# Designing a minibinder against a bacterial acyl-CoA thioesterase

The target is an acyl-CoA thioesterase from Bacteria; the sequence may be one domain of it: MKGVPVIRIRGYHTDIYGHVNNARYLEFFEEGRWRIFEDYLDLKGWFERGLSFFVVNINVSYIRSIEVNETIEIHSGMLKYGNKSAVLRQRIYLEGMDILCAEADVTFVTISKEMGQKTLPMEGEIRQRLEALPMIPADRVQV

The starting binder, an 82-residue minibinder: MRKITMEELREALRSERIRANVFFFNGDGEFNDLALNILYENLETGEYFYAFEEDGEWVAFQITEEEYEELHELFQEIVEEQ

The predicted pose of the binder on its target:
């Protein structure tokens, strides 16, 4: 599915009790961000222009433990746009079961190396390209 | 706020119902990821925690709800100024 990585959980993802620890969830969210940006944004072309994304805040709700040999899907979509930042919402589900395991709101900025790594406003071509990403519903699962 | 060990923090966070609010601060106006600050809430116990990494070492505290809200407001302001 475009922009949606699927990961089988292995022993090396888990602690000695067979549960994915909270730090691993951040790695899964990051994979989701790489995948959706790669699939929608010509990410190689962005980097060649000296553009990059920088995460400034992640707000995570951990809802259900993930165990060895479970398979997860990581869904990402734009939630909202601010003046200099945007928020991507990410959800980790069990594959094919529609069970929500974790949800995150990721606030990011775009910076330009050509302009001394200054934050770029969310307008013009940057905004137009980000608007090609799917949106995700505003309602957040209550934990 | 009460300083705790990282072992104590990990134990307090073994609940399935945890909220983590992770802030990535730039240093002196340039973006980097060296100044991590994390606020935790254990939704099952109502306990709050604050942890940060400095020079490769983590420091952790158990905090009150009032301290949590004060830190949250401060960190949001810092992030928005970046």
């Amino acid at each position: 599915m475009k922009g949606v990585p699927v990961i089988r959980i292995r022993g090396y993802h888990t602690d000695i009790y067979g549960h994915v620890n909270n730090a691993r969830y951040l790695e899964f969210f990051e994979e989701g961000r790489w995948r959706i940006f790669e699939d929608y944004l010509d990410l190689k072309g962005w980097f060649e222009r000296g553009l990059s994304f920088f995460v400034v805040n992640i707000n995570v709700s951990y809802i259900r433990s993930i165990e060895v040999n479970e398979t997860i899907e990581i869904h990402s979509g734009m939630l909202k746009y601010g003046n200099k930042s945007a928020v991507l919402r990410q959800r980790i589900y069990l594959e094919g079961m529609d069970i929500l395991c974790a949800e995150a709101d990721v606030t990011f900025v775009t910076i330009s190396k050509e302009m001394g790594q200054k934050t770029l406003p969310m307008e013009g071509e940057i905004r137009q390209r980000l608007e090609a990403l799917p949106m995700i519903p505003a309602d957040r699962v209550q934990v | 706020m009460r300083k705790i060990t990282m072992e104590e923090l990990r134990e307090a966070l073994r609940s399935e119902r945890i909220r983590a609010n992770v802030f990535f601060f730039n240093g002196d106006g340039e973006f980097n990821d060296l100044a991590l600050n994390i606020l935790y809430e254990n939704l099952e116990t109502g306990e709050y925690f604050y942890a940060f990494e400095e020079d490769g070492e983590w420091v952790a505290f158990q905090i009150t709800e009032e301290e949590y809200e004060e830190l949250h407001e401060l960190f949001q302001e810092i992030v928005e100024e970046q």

Everything said here about structure or binding is a computer's prediction, and none of it has been measured.

## The binder strand beside Asn57 and Ile58

What happens with isoleucine in place of Val22, in the middle of the binder's first strand? The swap is predicted to be advantageous, and this mutant becomes the baseline. Val22 holds the target strand through its backbone, with hydrogen bonds to the target's Asn57 and Ile58. Ile22 keeps both, and its side chain now also rests against the target's Leu26 and Ile58. A likely reason is size: isoleucine carries one more carbon than valine, which suits nonpolar neighbors. Elsewhere, the binder's Val79 trades contact with the target's Val56 for contact with Asn57 and Thr107.

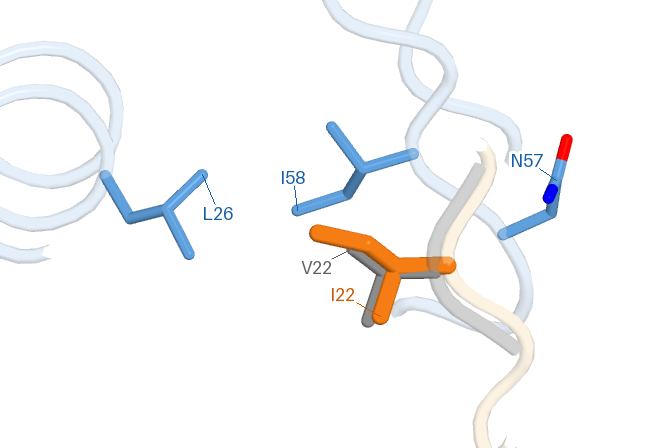
Isoleucine in place of Val22 (new side chain orange, old one gray), with the target's Leu26, Asn57 and Ile58 in blue. These views use one predicted model apiece and draw its polar contacts as dashes; the text counts only contacts that most of the models share.

## The loop after the strand, near Phe54

Asp33 sits in a binder loop beyond the first strand. How does phenylalanine in place of Asp33 fare? It is predicted to be tolerated, with no clear change, so the baseline stays as it is. Asp33 already lies against the target's Phe54, and Phe33 lies against the same residue. The aromatic ring reaches no additional target residue, which may be why the swap brings no clear gain. Away from the site, the binder's Arg19 ends up near the target's Arg140, which carries the same charge.

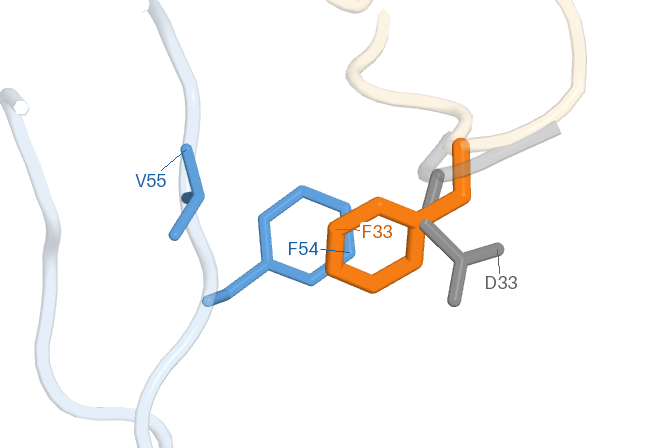
Phenylalanine in place of Asp33, with the target's Phe54 and Val55.

Phe24 stands where the strand gives way to the loop. What does histidine in place of Phe24 do? Predicted affinity is lower, and the baseline is kept. Phe24 covers the target's Val55, Val56, Asn57 and Ile58, and its backbone bonds to that of Val56. His24 keeps the backbone bond and adds a side-chain hydrogen bond to the backbone of the target's Val55, but its packing now falls on Phe54 and Val56 only. The loss probably reflects a smaller, more polar ring in a largely nonpolar spot, which one new hydrogen bond does not repay.

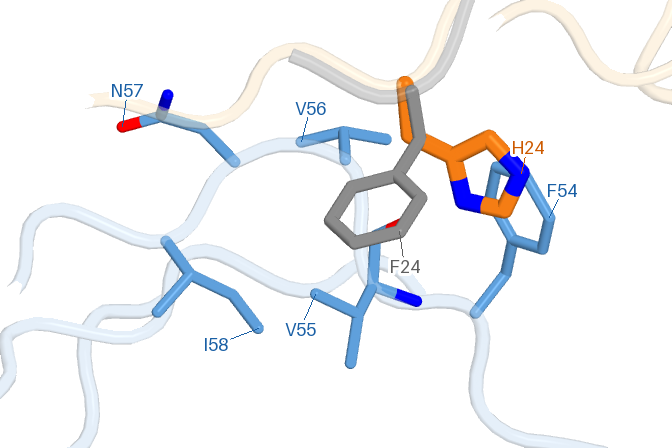
Histidine in place of Phe24, with the target's Phe54, Val55, Val56, Asn57 and Ile58.

Back at position 33, what if tyrosine takes the place of Asp33? This mutant too is predicted to be tolerated, about level with the baseline, which does not move. Tyr33 touches the target's Phe54, just as Asp33 does. Other parts of the interface shift in both directions: the binder's Arg19 gains a hydrogen bond to the target's Ser61, while Val79 loses its contacts with Asn57 and Thr107. Asp, Phe and Tyr all meet the same single target residue here, so the position seems to have little influence.

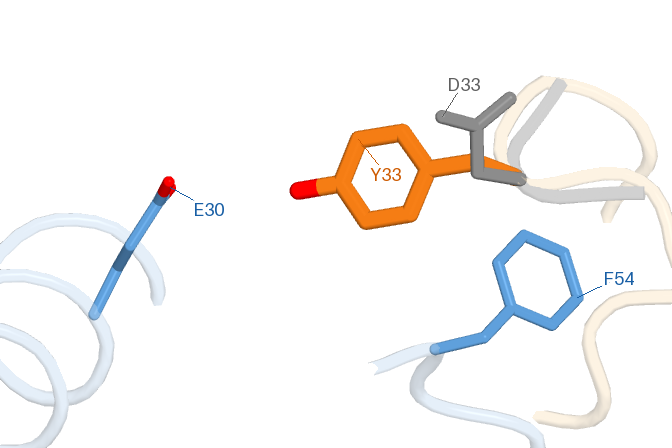
Tyrosine in place of Asp33, with the target's Glu30 and Phe54.

## The end of the chain and helix 2

Gln82 is the binder's last residue. What follows from phenylalanine in place of Gln82? The swap is expected to help, and the mutant is carried forward as the new baseline. Gln82 makes only slight contact with the target's Asn83, Lys84, Ser85, Val109 and Thr119. Phe82 settles against Val56 and Val109, and its backbone forms a hydrogen bond to Ser85. The gain plausibly comes from putting a large nonpolar side chain beside two valines, where glutamine offers a polar one.

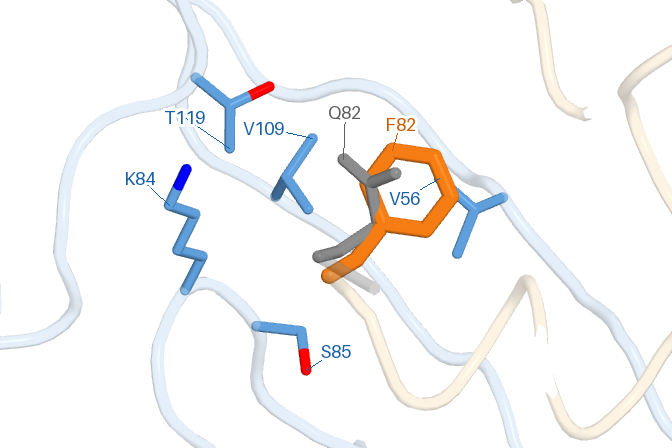
Phenylalanine in place of Gln82, with the target's Val56, Lys84, Ser85, Val109 and Thr119.

Arg19 lies on the first strand. Does lysine in place of Arg19 matter? Hardly: predicted affinity is about the same, and the baseline holds. Arg19 has only light contact with the target's Asn59, Val60 and Ser61, and Lys19 lightly touches Val60 and Ser61. Both side chains are long and positively charged, so a similar result is unsurprising. The binder's Phe25 also picks up contact with the target's Val56, without a visible benefit.

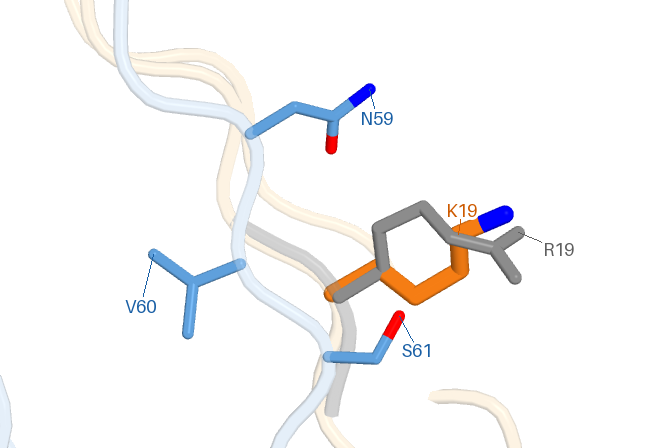
Lysine in place of Arg19, with the target's Asn59, Val60 and Ser61.

Val79 is on helix 2, close to the end of the chain. What does tyrosine in place of Val79 bring? It is predicted to be severely damaging, far below the baseline, which remains in place. On paper the contacts look richer: Val79 rests against the target's Asn57 and Thr107, and Tyr79 does the same while adding hydrogen bonds to both. Nearby, however, Phe82 loses its contact with the target's Val56, though it gains a backbone bond with Lys84. Tyrosine may simply be too bulky here, but the contacts alone do not account for so large a drop.

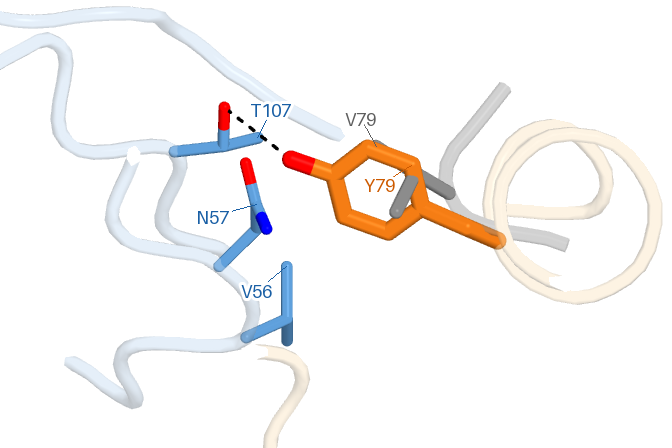
Tyrosine in place of Val79, with the target's Val56, Asn57 and Thr107.

At the chain's end once more, how does aspartate in place of Phe82 compare? The swap is expected to hurt, and the baseline is unchanged. Phe82's packing against the target's Val56 and Val109 disappears, as does its backbone hydrogen bond to Ser85. Asp82 is left with a faint contact to Thr119, and the binder's Val79 also loses its contacts with Asn57 and Thr107. A small, charged side chain is probably a poor partner for the two valines that phenylalanine covers.

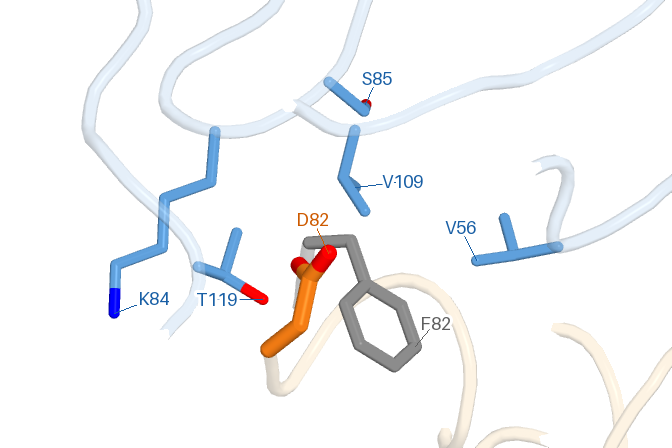
Aspartate in place of Phe82, with the target's Val56, Lys84, Ser85, Val109 and Thr119.

## Along the strand and into its loop

Ala20 sits two residues before Ile22 on the first strand. What if asparagine replaces Ala20? Predicted affinity is lower, so the baseline stands. The backbone bond between position 20 and the target's Val60 survives, and Asn20 even gains contact with the target's Tyr62. Farther off, Phe82 loses its backbone hydrogen bond to Ser85. Asparagine is larger and more polar than alanine, which may be what this position resists, though the local contacts do not show a clear fault.

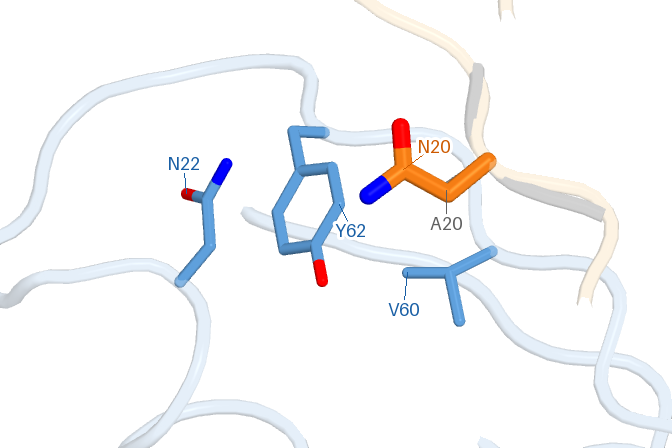
Asparagine in place of Ala20, with the target's Asn22, Val60 and Tyr62.

What about asparagine in place of Phe24, at the strand's exit? This mutant is predicted to be damaging, and the design to beat is still the one with Ile22 and Phe82. Phe24's side chain covers the target's Val55, Val56, Asn57 and Ile58; Asn24 keeps only the backbone bond with Val56. The binder's Phe31 also lets go of Val56. As with histidine, a likely cause is the exchange of a large nonpolar ring for something smaller and more polar.

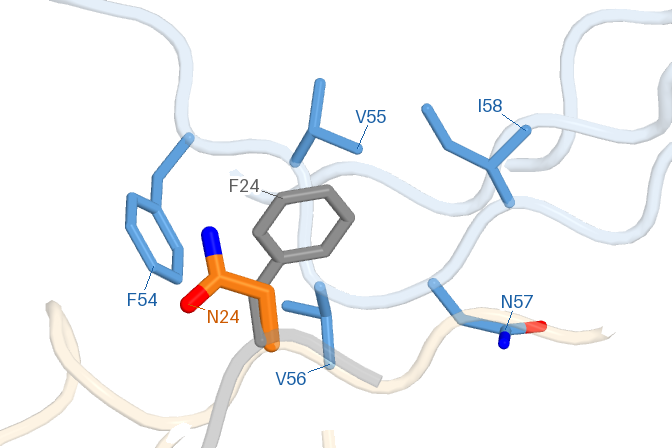
Asparagine in place of Phe24, with the target's Phe54, Val55, Val56, Asn57 and Ile58.

Can isoleucine stand in for Arg19? It is predicted to be tolerated, at about the baseline's level, and nothing is carried forward. Ile19 makes the same light contacts as Arg19, with the target's Asn59, Val60 and Ser61. The binder's Glu16 gains a hydrogen bond to the backbone of the target's Ser65. Since isoleucine has no charge, a positive charge at position 19 does not appear to be essential.

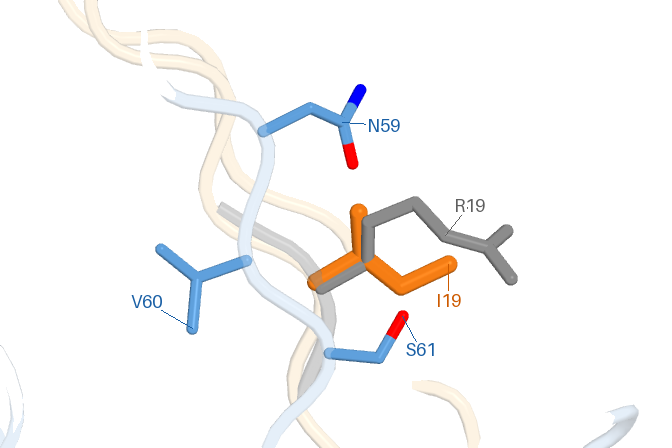
Isoleucine in place of Arg19, with the target's Asn59, Val60 and Ser61.

And serine in place of Arg19? Here the swap is expected to hurt, and the baseline stays. Ser19 lightly touches the same three target residues, Asn59, Val60 and Ser61, so the direct contacts explain little. The changes lie elsewhere: Phe31 loses its contact with the target's Val56, and Phe82 its backbone bond to Ser85. Set beside lysine and isoleucine, which hold level, serine stands out as much the smallest, so side-chain size may be what counts.

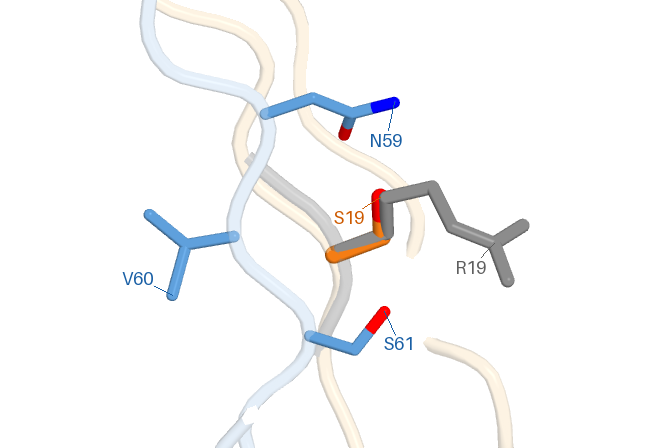
Serine in place of Arg19, with the target's Asn59, Val60 and Ser61.

Phe23 is the last residue of the first strand. How does valine in place of Phe23 do? Predicted affinity is lower, and the mutant is set aside. Phe23 rests against the target's Asn57, whereas Val23 has only a light touch on Val56 and Asn57. Two contacts appear elsewhere, Ile22 against the target's Ile58 and a backbone bond from Phe82 to Lys84, but they do not make up the difference. Valine is nonpolar too, so the shortfall is more likely one of size, or of the missing aromatic ring.

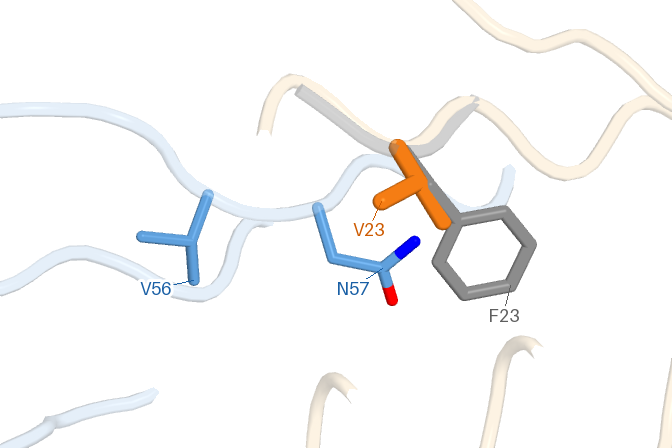
Valine in place of Phe23, with the target's Val56 and Asn57.

Gly27 lies in the loop after the strand. Does aspartate in place of Gly27 change anything? It is predicted to be tolerated, with no clear difference from the baseline, which is retained. Neither Gly27 nor Asp27 has a lasting contact with the target, which fits the flat result. The binder's Val79 does lose its contact with the target's Thr107.

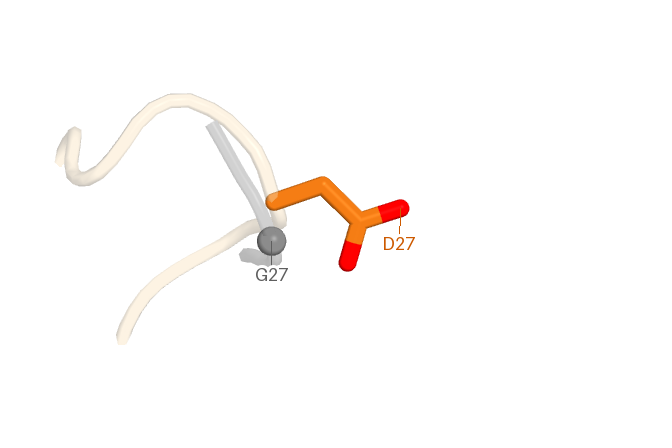
Aspartate in place of Gly27; no target residue is close enough to be drawn.

## The loop leading into the strand

Arg17 sits just before the first strand. What does histidine in place of Arg17 do? Predicted affinity is about the same, so the baseline carries on. Arg17 lightly touches the target's Tyr62 and Ile63, while His17 rests more firmly on Ile63. Glu16, next door, gains a hydrogen bond to the backbone of the target's Ser65. These small additions do not translate into a predicted gain, and the contacts do not say why.

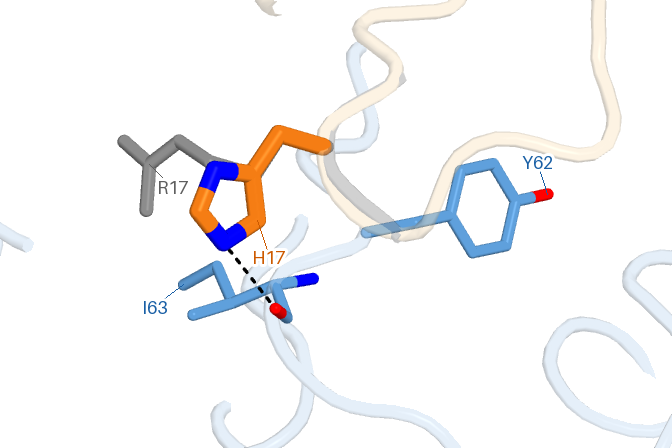
Histidine in place of Arg17, with the target's Tyr62 and Ile63.

How does methionine in place of Glu16 turn out? This swap, too, is predicted to be tolerated, and the baseline is not replaced. Glu16 both hydrogen-bonds and packs against the target's Ser65. Met16 gives up the hydrogen bond and spreads over Tyr62, Arg64 and Ser65 instead. Arg17 also gains a backbone bond with the target's Tyr62, and Phe25 a contact with Val56. One reading is that the broader contact of a longer, uncharged side chain roughly offsets the lost hydrogen bond.

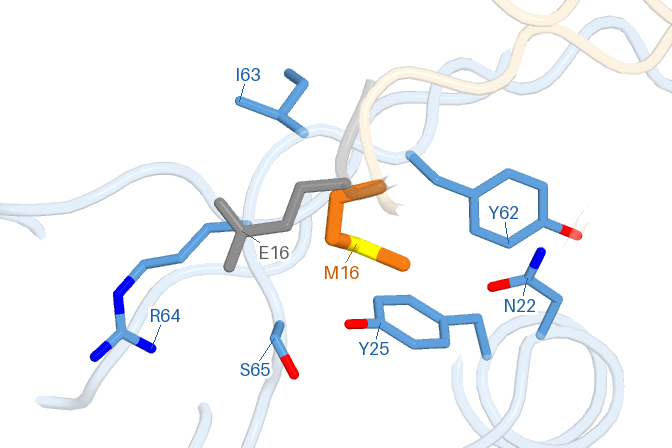
Methionine in place of Glu16, with the target's Asn22, Tyr25, Tyr62, Ile63, Arg64 and Ser65.

## The strand's last residue and helix 2

What if tyrosine takes the place of Phe23? It is predicted to be tolerated, level with the baseline, which stays. Tyr23 rests against the target's Asn57 just as Phe23 does, and Phe25 gains contact with Val56. Tyrosine keeps the aromatic ring that valine lacks, which probably explains why it holds level where valine falls short.

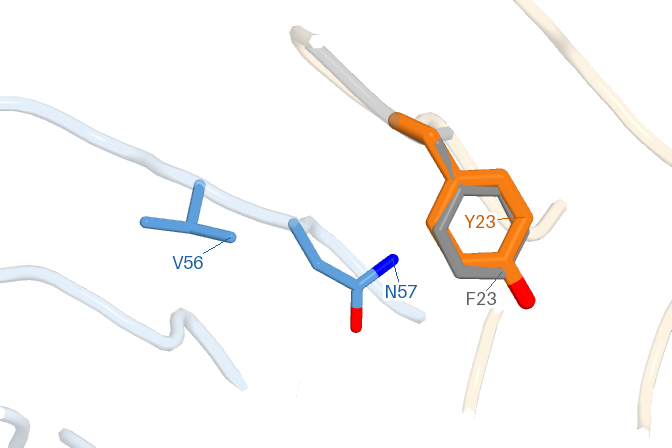
Tyrosine in place of Phe23, with the target's Val56 and Asn57.

And on helix 2, what does leucine in place of Val79 do? Predicted affinity is higher, and this mutant becomes the baseline. Leu79 touches the same target residues as Val79, Asn57 and Thr107. New contacts arise around it: the binder's Ile22 against the target's Ile58, Phe25 against Val56, and Phe31 against Val109. Leucine is slightly larger than valine and equally nonpolar, and that modest extra bulk may suit the site, whereas tyrosine, bigger still and polar, does not.

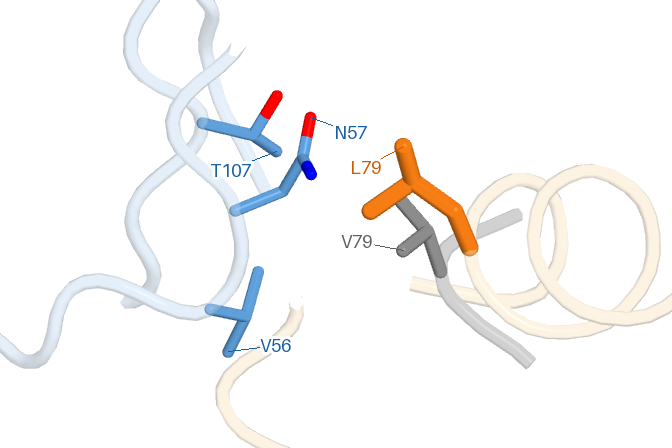
Leucine in place of Val79, with the target's Val56, Asn57 and Thr107.

## The complete interface

The best design overall carries three swaps from the start: isoleucine in place of Val22, leucine in place of Val79 and phenylalanine in place of Gln82. Its predicted affinity is far higher than the starting design's, and its modelled pose is a confident one. Its sequence: MRKITMEELREALRSERIRANIFFFNGDGEFNDLALNILYENLETGEYFYAFEEDGEWVAFQITEEEYEELHELFQEILEEF

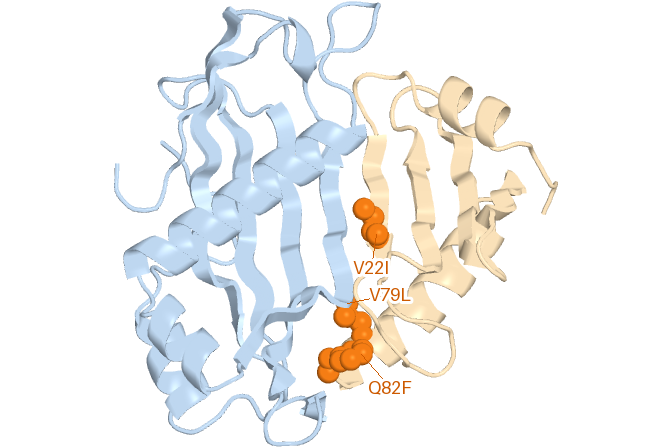
The whole final complex, target pale blue and binder pale orange, with the side chains that differ from the start shown as orange spheres.

## What this target wants from a binder

The predictions favor a binder strand that runs beside the target's strand from Asn57 to Tyr62, tied to it by backbone hydrogen bonds from binder residues 18, 20 and 22. Side chains then refine that framework. Position 22 does better with isoleucine than with valine, facing the target's Leu26 and Ile58. Position 20 is best left as alanine, judging from the one alternative tried, asparagine.

Next comes a nonpolar patch centered on the target's Val55, Val56 and Val109. Position 24 wants phenylalanine; histidine and asparagine both lower predicted affinity, even though the backbone bond to Val56 survives each time. Position 82 also favors phenylalanine, with glutamine and aspartate both weaker choices. Position 23 calls for an aromatic side chain over the target's Asn57: phenylalanine and tyrosine are about equal, and valine is worse. At position 79, a nonpolar side chain of moderate size works best, with leucine ahead of valine and tyrosine far behind.

Other positions leave more freedom. Position 19 accepts arginine, lysine or isoleucine but not serine, so some bulk seems to matter more than charge. Positions 16, 17, 27 and 33 can change without a clear predicted effect, at least for the swaps tried, which makes them reasonable places to adjust other properties of the binder.

The main things to avoid are small or polar replacements for the phenylalanines at 24 and 82, and a large polar ring at position 79. Tyrosine there carries a broader caution: it adds hydrogen bonds and still has the largest predicted loss, so a longer tally of contacts is not by itself a sign of a better design.